A helical minibinder against a cytoplasmic protein

A tryptophan marked one end of the binding site on this target, a cytoplasmic protein. From there the site ran along a helix rich in arginine and lysine to a loop bearing tyrosine and isoleucine. The binder, a 63-residue miniprotein, laid two helices across this surface. All complexes were modelled, and the binding outcomes were computed from them rather than measured.

Target sequence: MQTFMPYPEFKKSAKCLDFRRLGKQRVEAMQVHRIVSGKRTEGGWINHPAVRMWWGSQDALAAYHNAMLYEWIYRGYINNMPKIPHAVDYVMPEFIGNKKFHDSHKSNLLNKDFDYYKKFGWSVERDMPYYWPVQ

Starting binder sequence: HKTKVEKLEELLDELYNSYIDIMLEYQKRFGKNPNSKFLIELQEMVVEMAFDIQDMIEEAKKQ

In silico complex, binder last:
Amino acid sequence: MQTFMPYPEFKKSAKCLDFRRLGKQRVEAMQVHRIVSGKRTEGGWINHPAVRMWWGSQDALAAYHNAMLYEWIYRGYINNMPKIPHAVDYVMPEFIGNKKFHDSHKSNLLNKDFDYYKKFGWSVERDMPYYWPVQ
Amino acid sequence: HKTKVEKLEELLDELYNSYIDIMLEYQKRFGKNPNSKFLIELQEMVVEMAFDIQDMIEEAKKQ
């Protein structure tokens, strides 16, 4: 469970994801948004750090989700998910731009598909645990 | 060798991979019609199954 962000820019992160991670992030970002916007209030997921880190930042998460949809559609794939409306002047959560946070995501993407992700030339340790900005 | 949590996380990945494979095969055979009732129902089912598997993962972590 993760909203992958190898880069602080949502569009750049979407552009680098392999099609399986990109397709998955469309669904997972929407699921997290249902929780942090109060549309889904039950289940063990509500306490997961990947959900809690977006608490108070639902507009930024909506922008993340929409960036994943845009890239998916741009690549020519079928899409049934609607874009999530959000404020234009939203504030980025504090973990955006944190080097440890983004490097931990790069490390985990390399573990998921080294042959695909090696082309980006990331100089990160393999097998880094996810850096969670919340407890 | 694998823990229950690790097995359940693999199952969740397999669910998402299967969903993507079905969508792309559908697109290959039937085109990019986003209004397909089949794809809408598949997406809704996958979303609910993913929530259920994630709840099982959180429960397994307590054990």
């Amino acid at each position: 469970m993760q909203t992958f962000m190898p880069y602080p820019e949502f569009k750049k992160s979407a552009k680098c994801l392999d099609f399986r991670r990109l397709g998955k992030q469309r669904v997972e970002a929407m699921q997290v948004h249902r929780i942090v916007s109060g549309k889904r209030t039950e289940g063990g997921w509500i306490n997961h750090p990947a959900v809690r880190m977006w608490w108070g930042s639902q507009d930024a998460l909506a922008a993340y989700h929409n960036a994943m949809l845009y890239e998916w559609i741009y690549r020519g794939y079928i899409n049934n998910m609607p874009k999530i409306p959000h404020a234009v002047d939203y504030v980025m959560p504090e973990f955006i731009g944190n080097k440890k946070f983004h490097d931990s995501h790069k490390s985990n993407l390399l573990n998921k598909d080294f042959d695909y992700y090696k082309k980006f030339g990331w100089s990160v340790e393999r097998d880094m645990p996810y850096y969670w900005p919340v407890q | 060798h694998k823990t229950k949590v690790e097995k359940l996380e693999e199952l969740l990945d397999e669910l998402y991979n299967s969903y993507i494979d079905i969508m792309l095969e559908y697109q290959k055979r039937f085109g990019k019609n986003p209004n397909s009732k089949f794809l809408i129902e598949l997406q809704e089912m996958v979303v609910e199954m993913a929530f259920d598997i994630q709840d099982m993962i959180e429960e397994a972590k307590k054990q």

Each mutant of the binder was made from, and compared with, the baseline, meaning the best design up to that point.

1. With N33→I and L39→S, the binder was predicted to rank far below the baseline. N33, in the loop between the helices, had only grazed target I78, whereas L39 in helix 2 had rested against it. The mutant could not be placed reliably on the target. Losing leucine's nonpolar contact was a plausible cause, though neither mutation was tested alone.

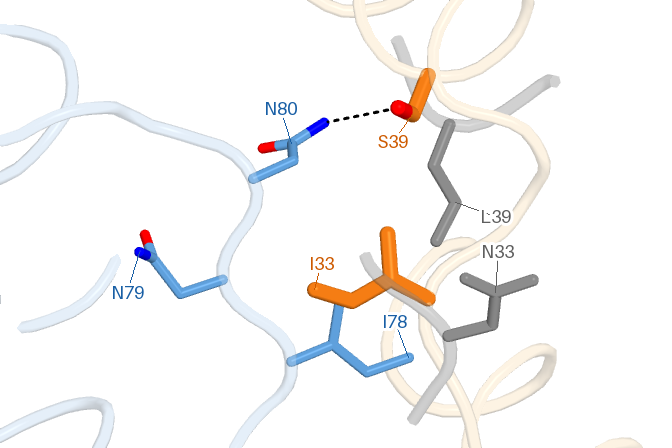
N33→I and L39→S near target I78, N79 and N80, with old side chains in gray, new ones in orange and target residues in blue. Only one of the repeated predictions is pictured each time, with dashes for its possible hydrogen bonds; some don't hold up in repeat predictions, and the text doesn't count them.

2. V47→E with D55→F, both in helix 2, impaired predicted binding. E47 gained a salt bridge to target R34 but exchanged valine's contact with target M30 for one with V27. F55 lay against target G44 without aspartate's hydrogen bond to that residue's backbone. The new charge pair apparently did not make up for the losses.

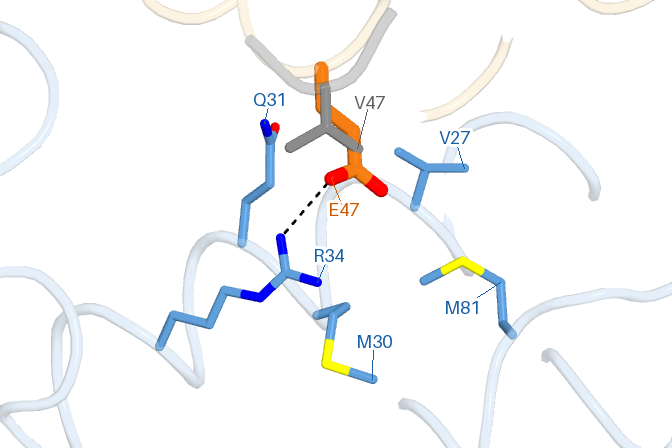
V47→E among target V27, M30, Q31, R34 and M81.

3. Y16→V with I40→V was binding-neutral in the prediction, and the baseline stood. In helix 1, Y16 had spanned target K24, V27 and E28 and hydrogen-bonded to Q31, while valine reached only K24. In helix 2, V40 settled closer against target N80. The tyrosine seemed dispensable despite its reach, although compensation by V40 could not be excluded.

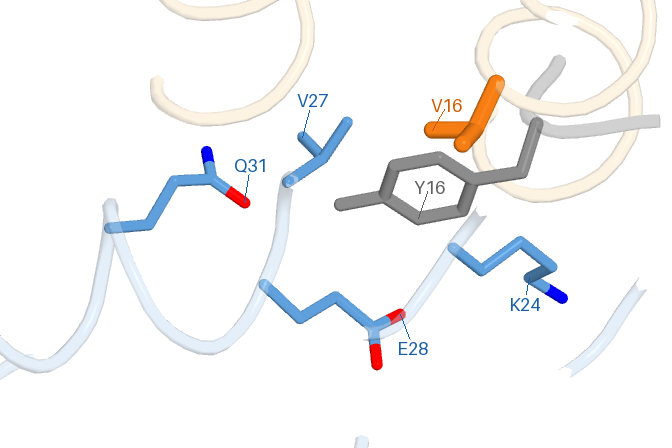
Y16→V beside target K24, V27, E28 and Q31.

4. The D21→E mutant was expected to be less able to bind the target. D21 in helix 1 had formed a salt bridge with target R20, but glutamate found no lasting partner. Since the charge was the same, the extra methylene probably put the carboxylate out of position.

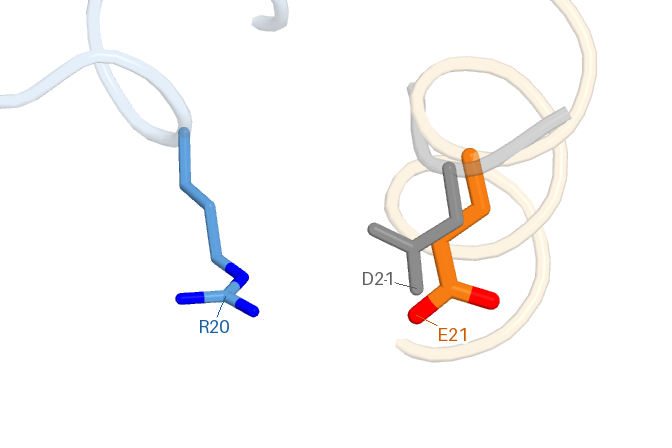
D21→E beside target R20.

5. With V47→F and E48→D, the binder's modelled hold on the target loosened. F47 touched target V27, M30 and M81 but lost the hydrogen bond from its own backbone to target Q31. The shorter D48 scarcely reached target R40, which had been glutamate's salt-bridge partner. Either a crowding ring or a broken charge pair could have accounted for the decline.

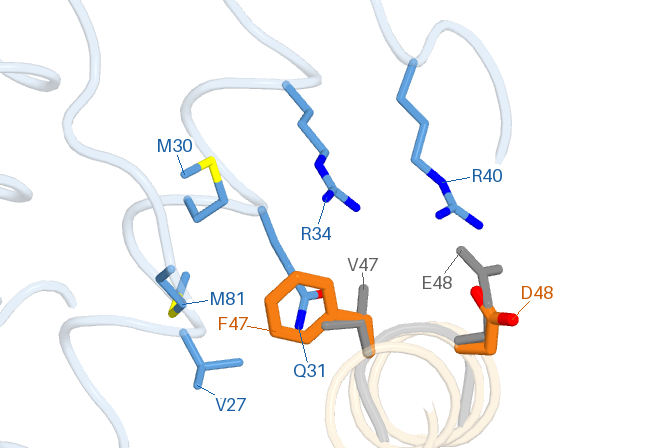
V47→F and E48→D with target V27, M30, Q31, R34, R40 and M81.

6. Next to the baseline, the mutant carrying Y19→W and G31→Y was predicted to bind far worse. W19 in helix 1 met target V27 as tyrosine had, and Y31 in the loop made no persistent contact. Elsewhere, binder Y16 lost target V27 and Q31, and binder M23 lost target I78. The larger indole may have shifted helix 1, or the loop may have needed glycine's backbone freedom.

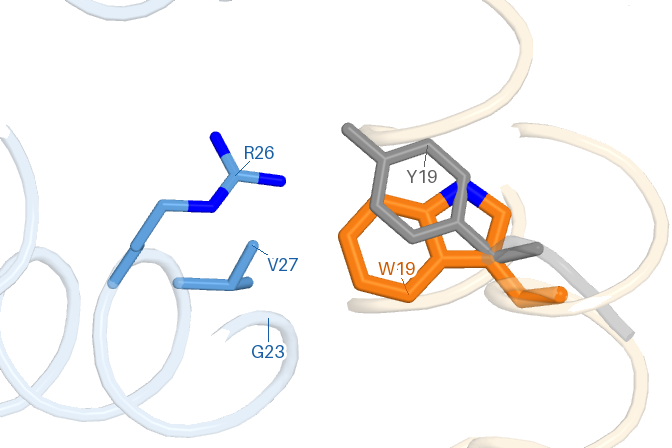
Y19→W near target G23, R26 and V27.

7. With N17→G, the binder likely ranked below the baseline in binding. The backbone of N17 in helix 1 had hydrogen-bonded to target R20, which glycine merely brushed, and the bond from binder Q54 to target W45 also disappeared. Glycine retains the backbone groups but favors helices poorly, so the effect may have come through a less steady helix.

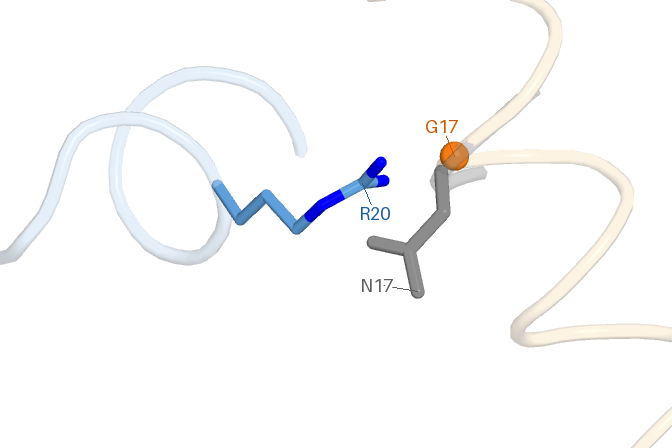
N17→G beside target R20.

8. D13→E with Y16→L improved predicted binding, and this mutant became the baseline. E13 preserved the salt bridge to target K24. L16 lay against target K24 and E28, giving up V27 and Q31. Elsewhere, binder I20 gained target K24, binder F51 gained target R34, and binder D55 bonded to the backbone of target W45. Both new residues favor helices, which may have helped the binder seat itself, but their contributions were not separated.

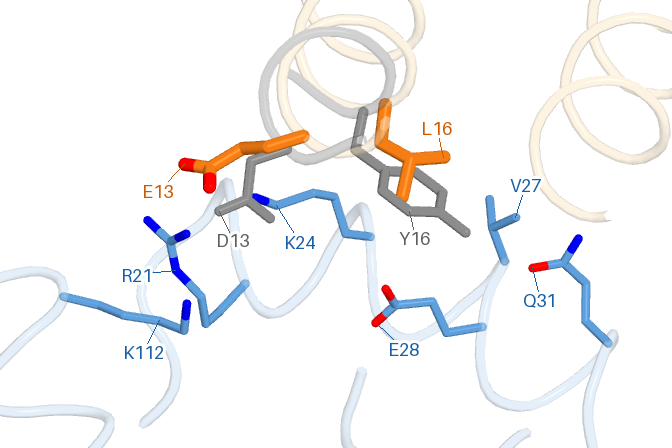
D13→E and Y16→L with target R21, K24, V27, E28, Q31 and K112.

9. N17→K with Q54→E was a large loss for predicted binding. N17 had rested against target R20, and Q54 in helix 2 against target W45, but the mutant yielded no trustworthy complex. Repulsion was plausible at either position, since lysine would have faced target R20 and K24, and glutamate would have approached target E28.

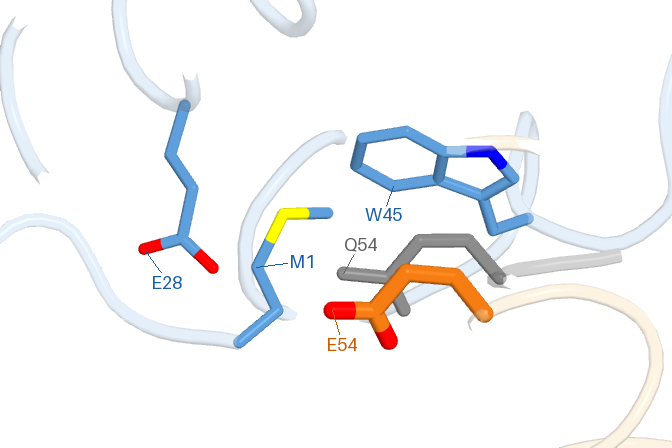
Q54→E near target M1, E28 and W45.

10. The Q43→T mutant was expected to bind about as well as the baseline and was not kept. Q43 in helix 2 had only skimmed target N80 and M81. Threonine hydrogen-bonded to N80, while binder I20 lost contact with target R20. A new hydrogen bond may gain little when it merely replaces one to water.

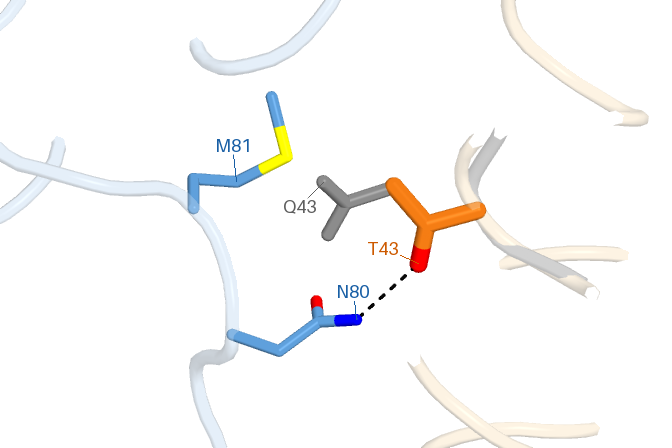
Q43→T beside target N80 and M81.

11. With Q54→K, the modelled hold on the target tightened, and the mutation was carried into the baseline. Lysine kept the contact with target W45 and added a salt bridge to E28, a hydrogen bond to Q31 and contact with M1. Binder L12 also reached target M1, though binder L16 left target E28. Lysine's hydrocarbon stem and charged tip appeared to suit an aromatic ring with an acid nearby, consistent with the poor showing of the mutant containing E54.

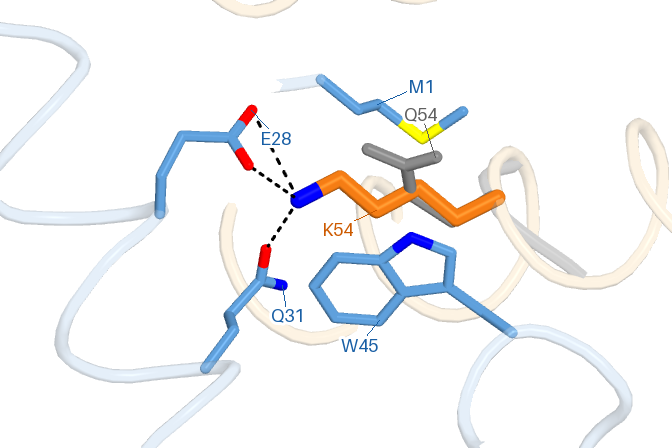
Q54→K among target M1, E28, Q31 and W45.

12. Compared with the baseline, the mutant carrying Q27→F and F51→K was computed to bind far worse. Q27 in helix 1 had hydrogen-bonded to the backbone of target G76 and I78, and F51 in helix 2 had nestled among target Q31, R34, I35, R40 and W45. No dependable binding mode emerged. Phenylalanine could not supply glutamine's bonds, and lysine would have brought positive charge toward the arginines, so either might have been responsible.

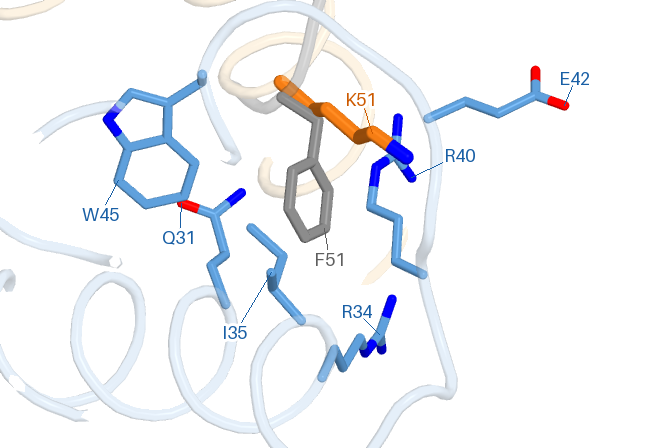
F51→K, laid onto the earlier design's pose, with target Q31, R34, I35, R40, E42 and W45.

13. With K32→P, the binder was predicted to rank alongside the baseline, which was retained. K32 in the loop had leaned on target I78. Proline largely withdrew from it, while binder I40 came against target N80. The lysine contact seemed to be worth little or easily replaced.

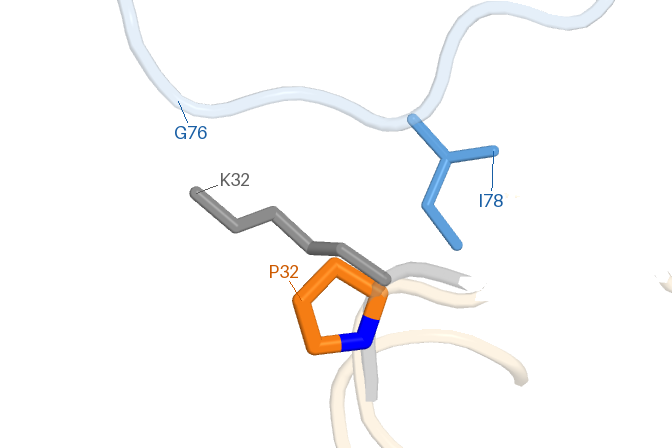
K32→P near target G76 and I78.

14. N33→K did not move predicted binding and was set aside. Both side chains made only glancing contact with target I78, although binder K32 gained a hydrogen bond to the backbone of target G76. This tolerance at position 33 suggested, without proving, that L39→S had been the more damaging change in mutant 1.

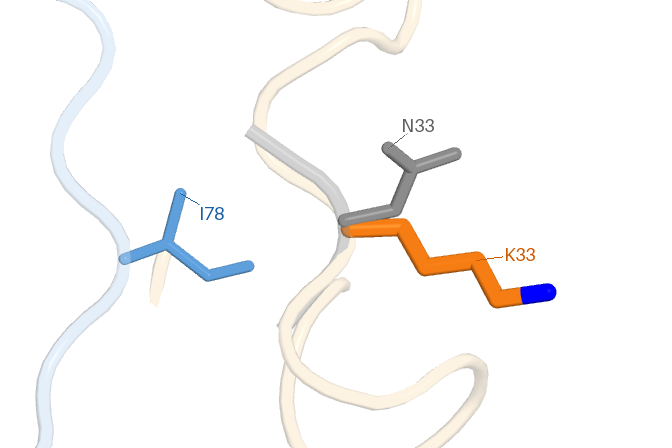
N33→K beside target I78.

15. K32→P and N33→K together were binding-neutral in the models, leaving the baseline in place. P32 gave up lysine's closer contact with target I78, K33 stayed peripheral, and binder I40 again met target N80. Combining these individually neutral mutations revealed no cooperation between them.

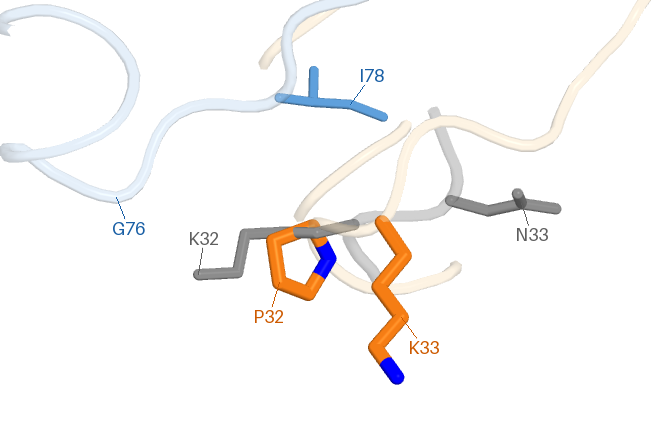
K32→P and N33→K near target G76 and I78.

16. The F51→S mutant was expected to be far less able to bind. Serine hydrogen-bonded to target R40 and W45 but abandoned the ring's broad contact, which had also included Q31, R34 and I35. Target R40 exchanged its salt bridge with binder E48 for one with binder D55. This single mutation indicated that new polar bonds could not stand in for a large nonpolar side chain here.

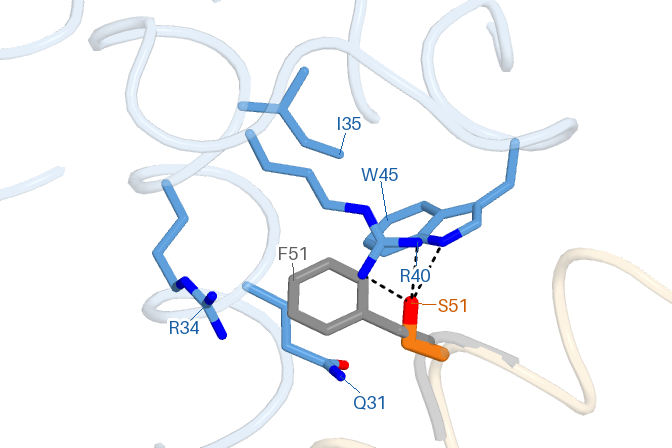
F51→S among target Q31, R34, I35, R40 and W45.

17. With N17→D and K32→P, the predicted hold was essentially unchanged, and neither was adopted. D17 replaced a hydrogen bond to target K24 with salt bridges to R20 and K24, while P32 again drew back from target I78. Binder E13 lost its salt bridge to target R21, so the added acid may have redistributed charge pairing without strengthening it.

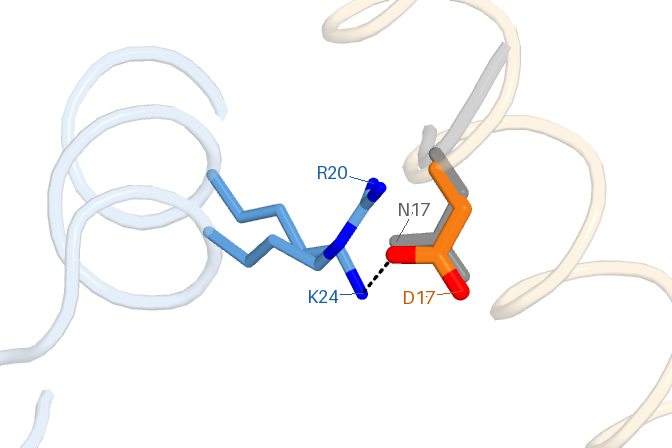
N17→D beside target R20 and K24.

18. Next to the baseline, the mutant carrying K32→P and N35→D was predicted to bind about equally well and was not retained. P32 made only faint contact with target I78. D35, also in the loop, just reached target N80, where asparagine had lacked a regular partner. Both positions appeared too peripheral to matter much.

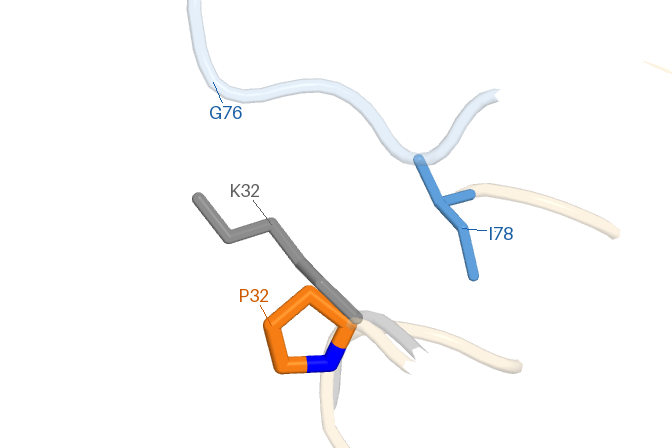
K32→P beside target G76 and I78.

19. With N17→D and D55→Y, the binder was predicted to rank far below the baseline. D17 again paired with target R20 and K24. Y55 lay against target G43 and G44 but lost aspartate's hydrogen bonds to the backbone of G44 and W45. Since D17 had been tolerated in mutant 17, tyrosine was the likelier cause, echoing the decline of the mutant containing F55.

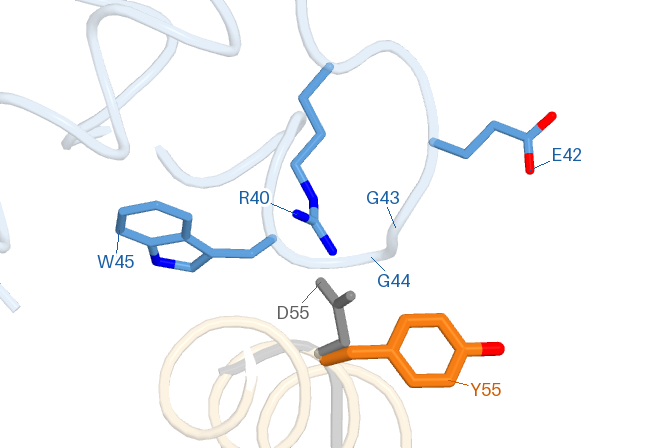
D55→Y near target R40, E42, G43, G44 and W45.

The best design overall was mutant 11, which carried D13→E, Y16→L and Q54→K. It was predicted to bind far better than the starting design, with a confidently modelled interface.

Final binder sequence: HKTKVEKLEELLEELLNSYIDIMLEYQKRFGKNPNSKFLIELQEMVVEMAFDIKDMIEEAKKQ

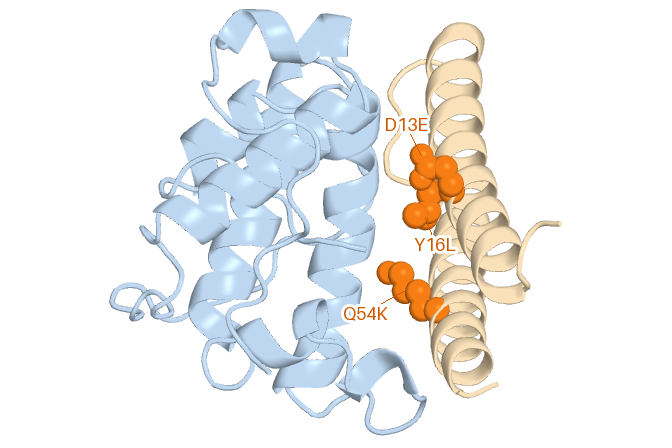
The whole final complex, with the target in pale blue, the binder in pale orange and side chains that differ from the start as orange spheres.

Around target W45, the predictions favored a large nonpolar ring at binder position 51, lysine at 54 to reach target E28, and aspartate at 55 to bond with the loop backbone. Along the target's basic helix and at R40, they favored acids of suitable length: binder E13, D21 and E48. Leucine served at binder position 16, and valine fared best at 47. At the other end, the models retained binder Q27 bonded to the target backbone and binder L39 against target I78, though both were changed only in pairs. Binder I20 and L24 lay against target F19 but were never varied.

The predictions argued against serine at binder position 51, glycine at 17 and a longer acid at 21. Less directly, they disfavored aromatic rings at 47 and 55, a shorter acid at 48, like charges facing each other, and added bulk at 19 and 31 together. The substitutions tolerated at 32, 33, 35 and 43 brought no predicted gain.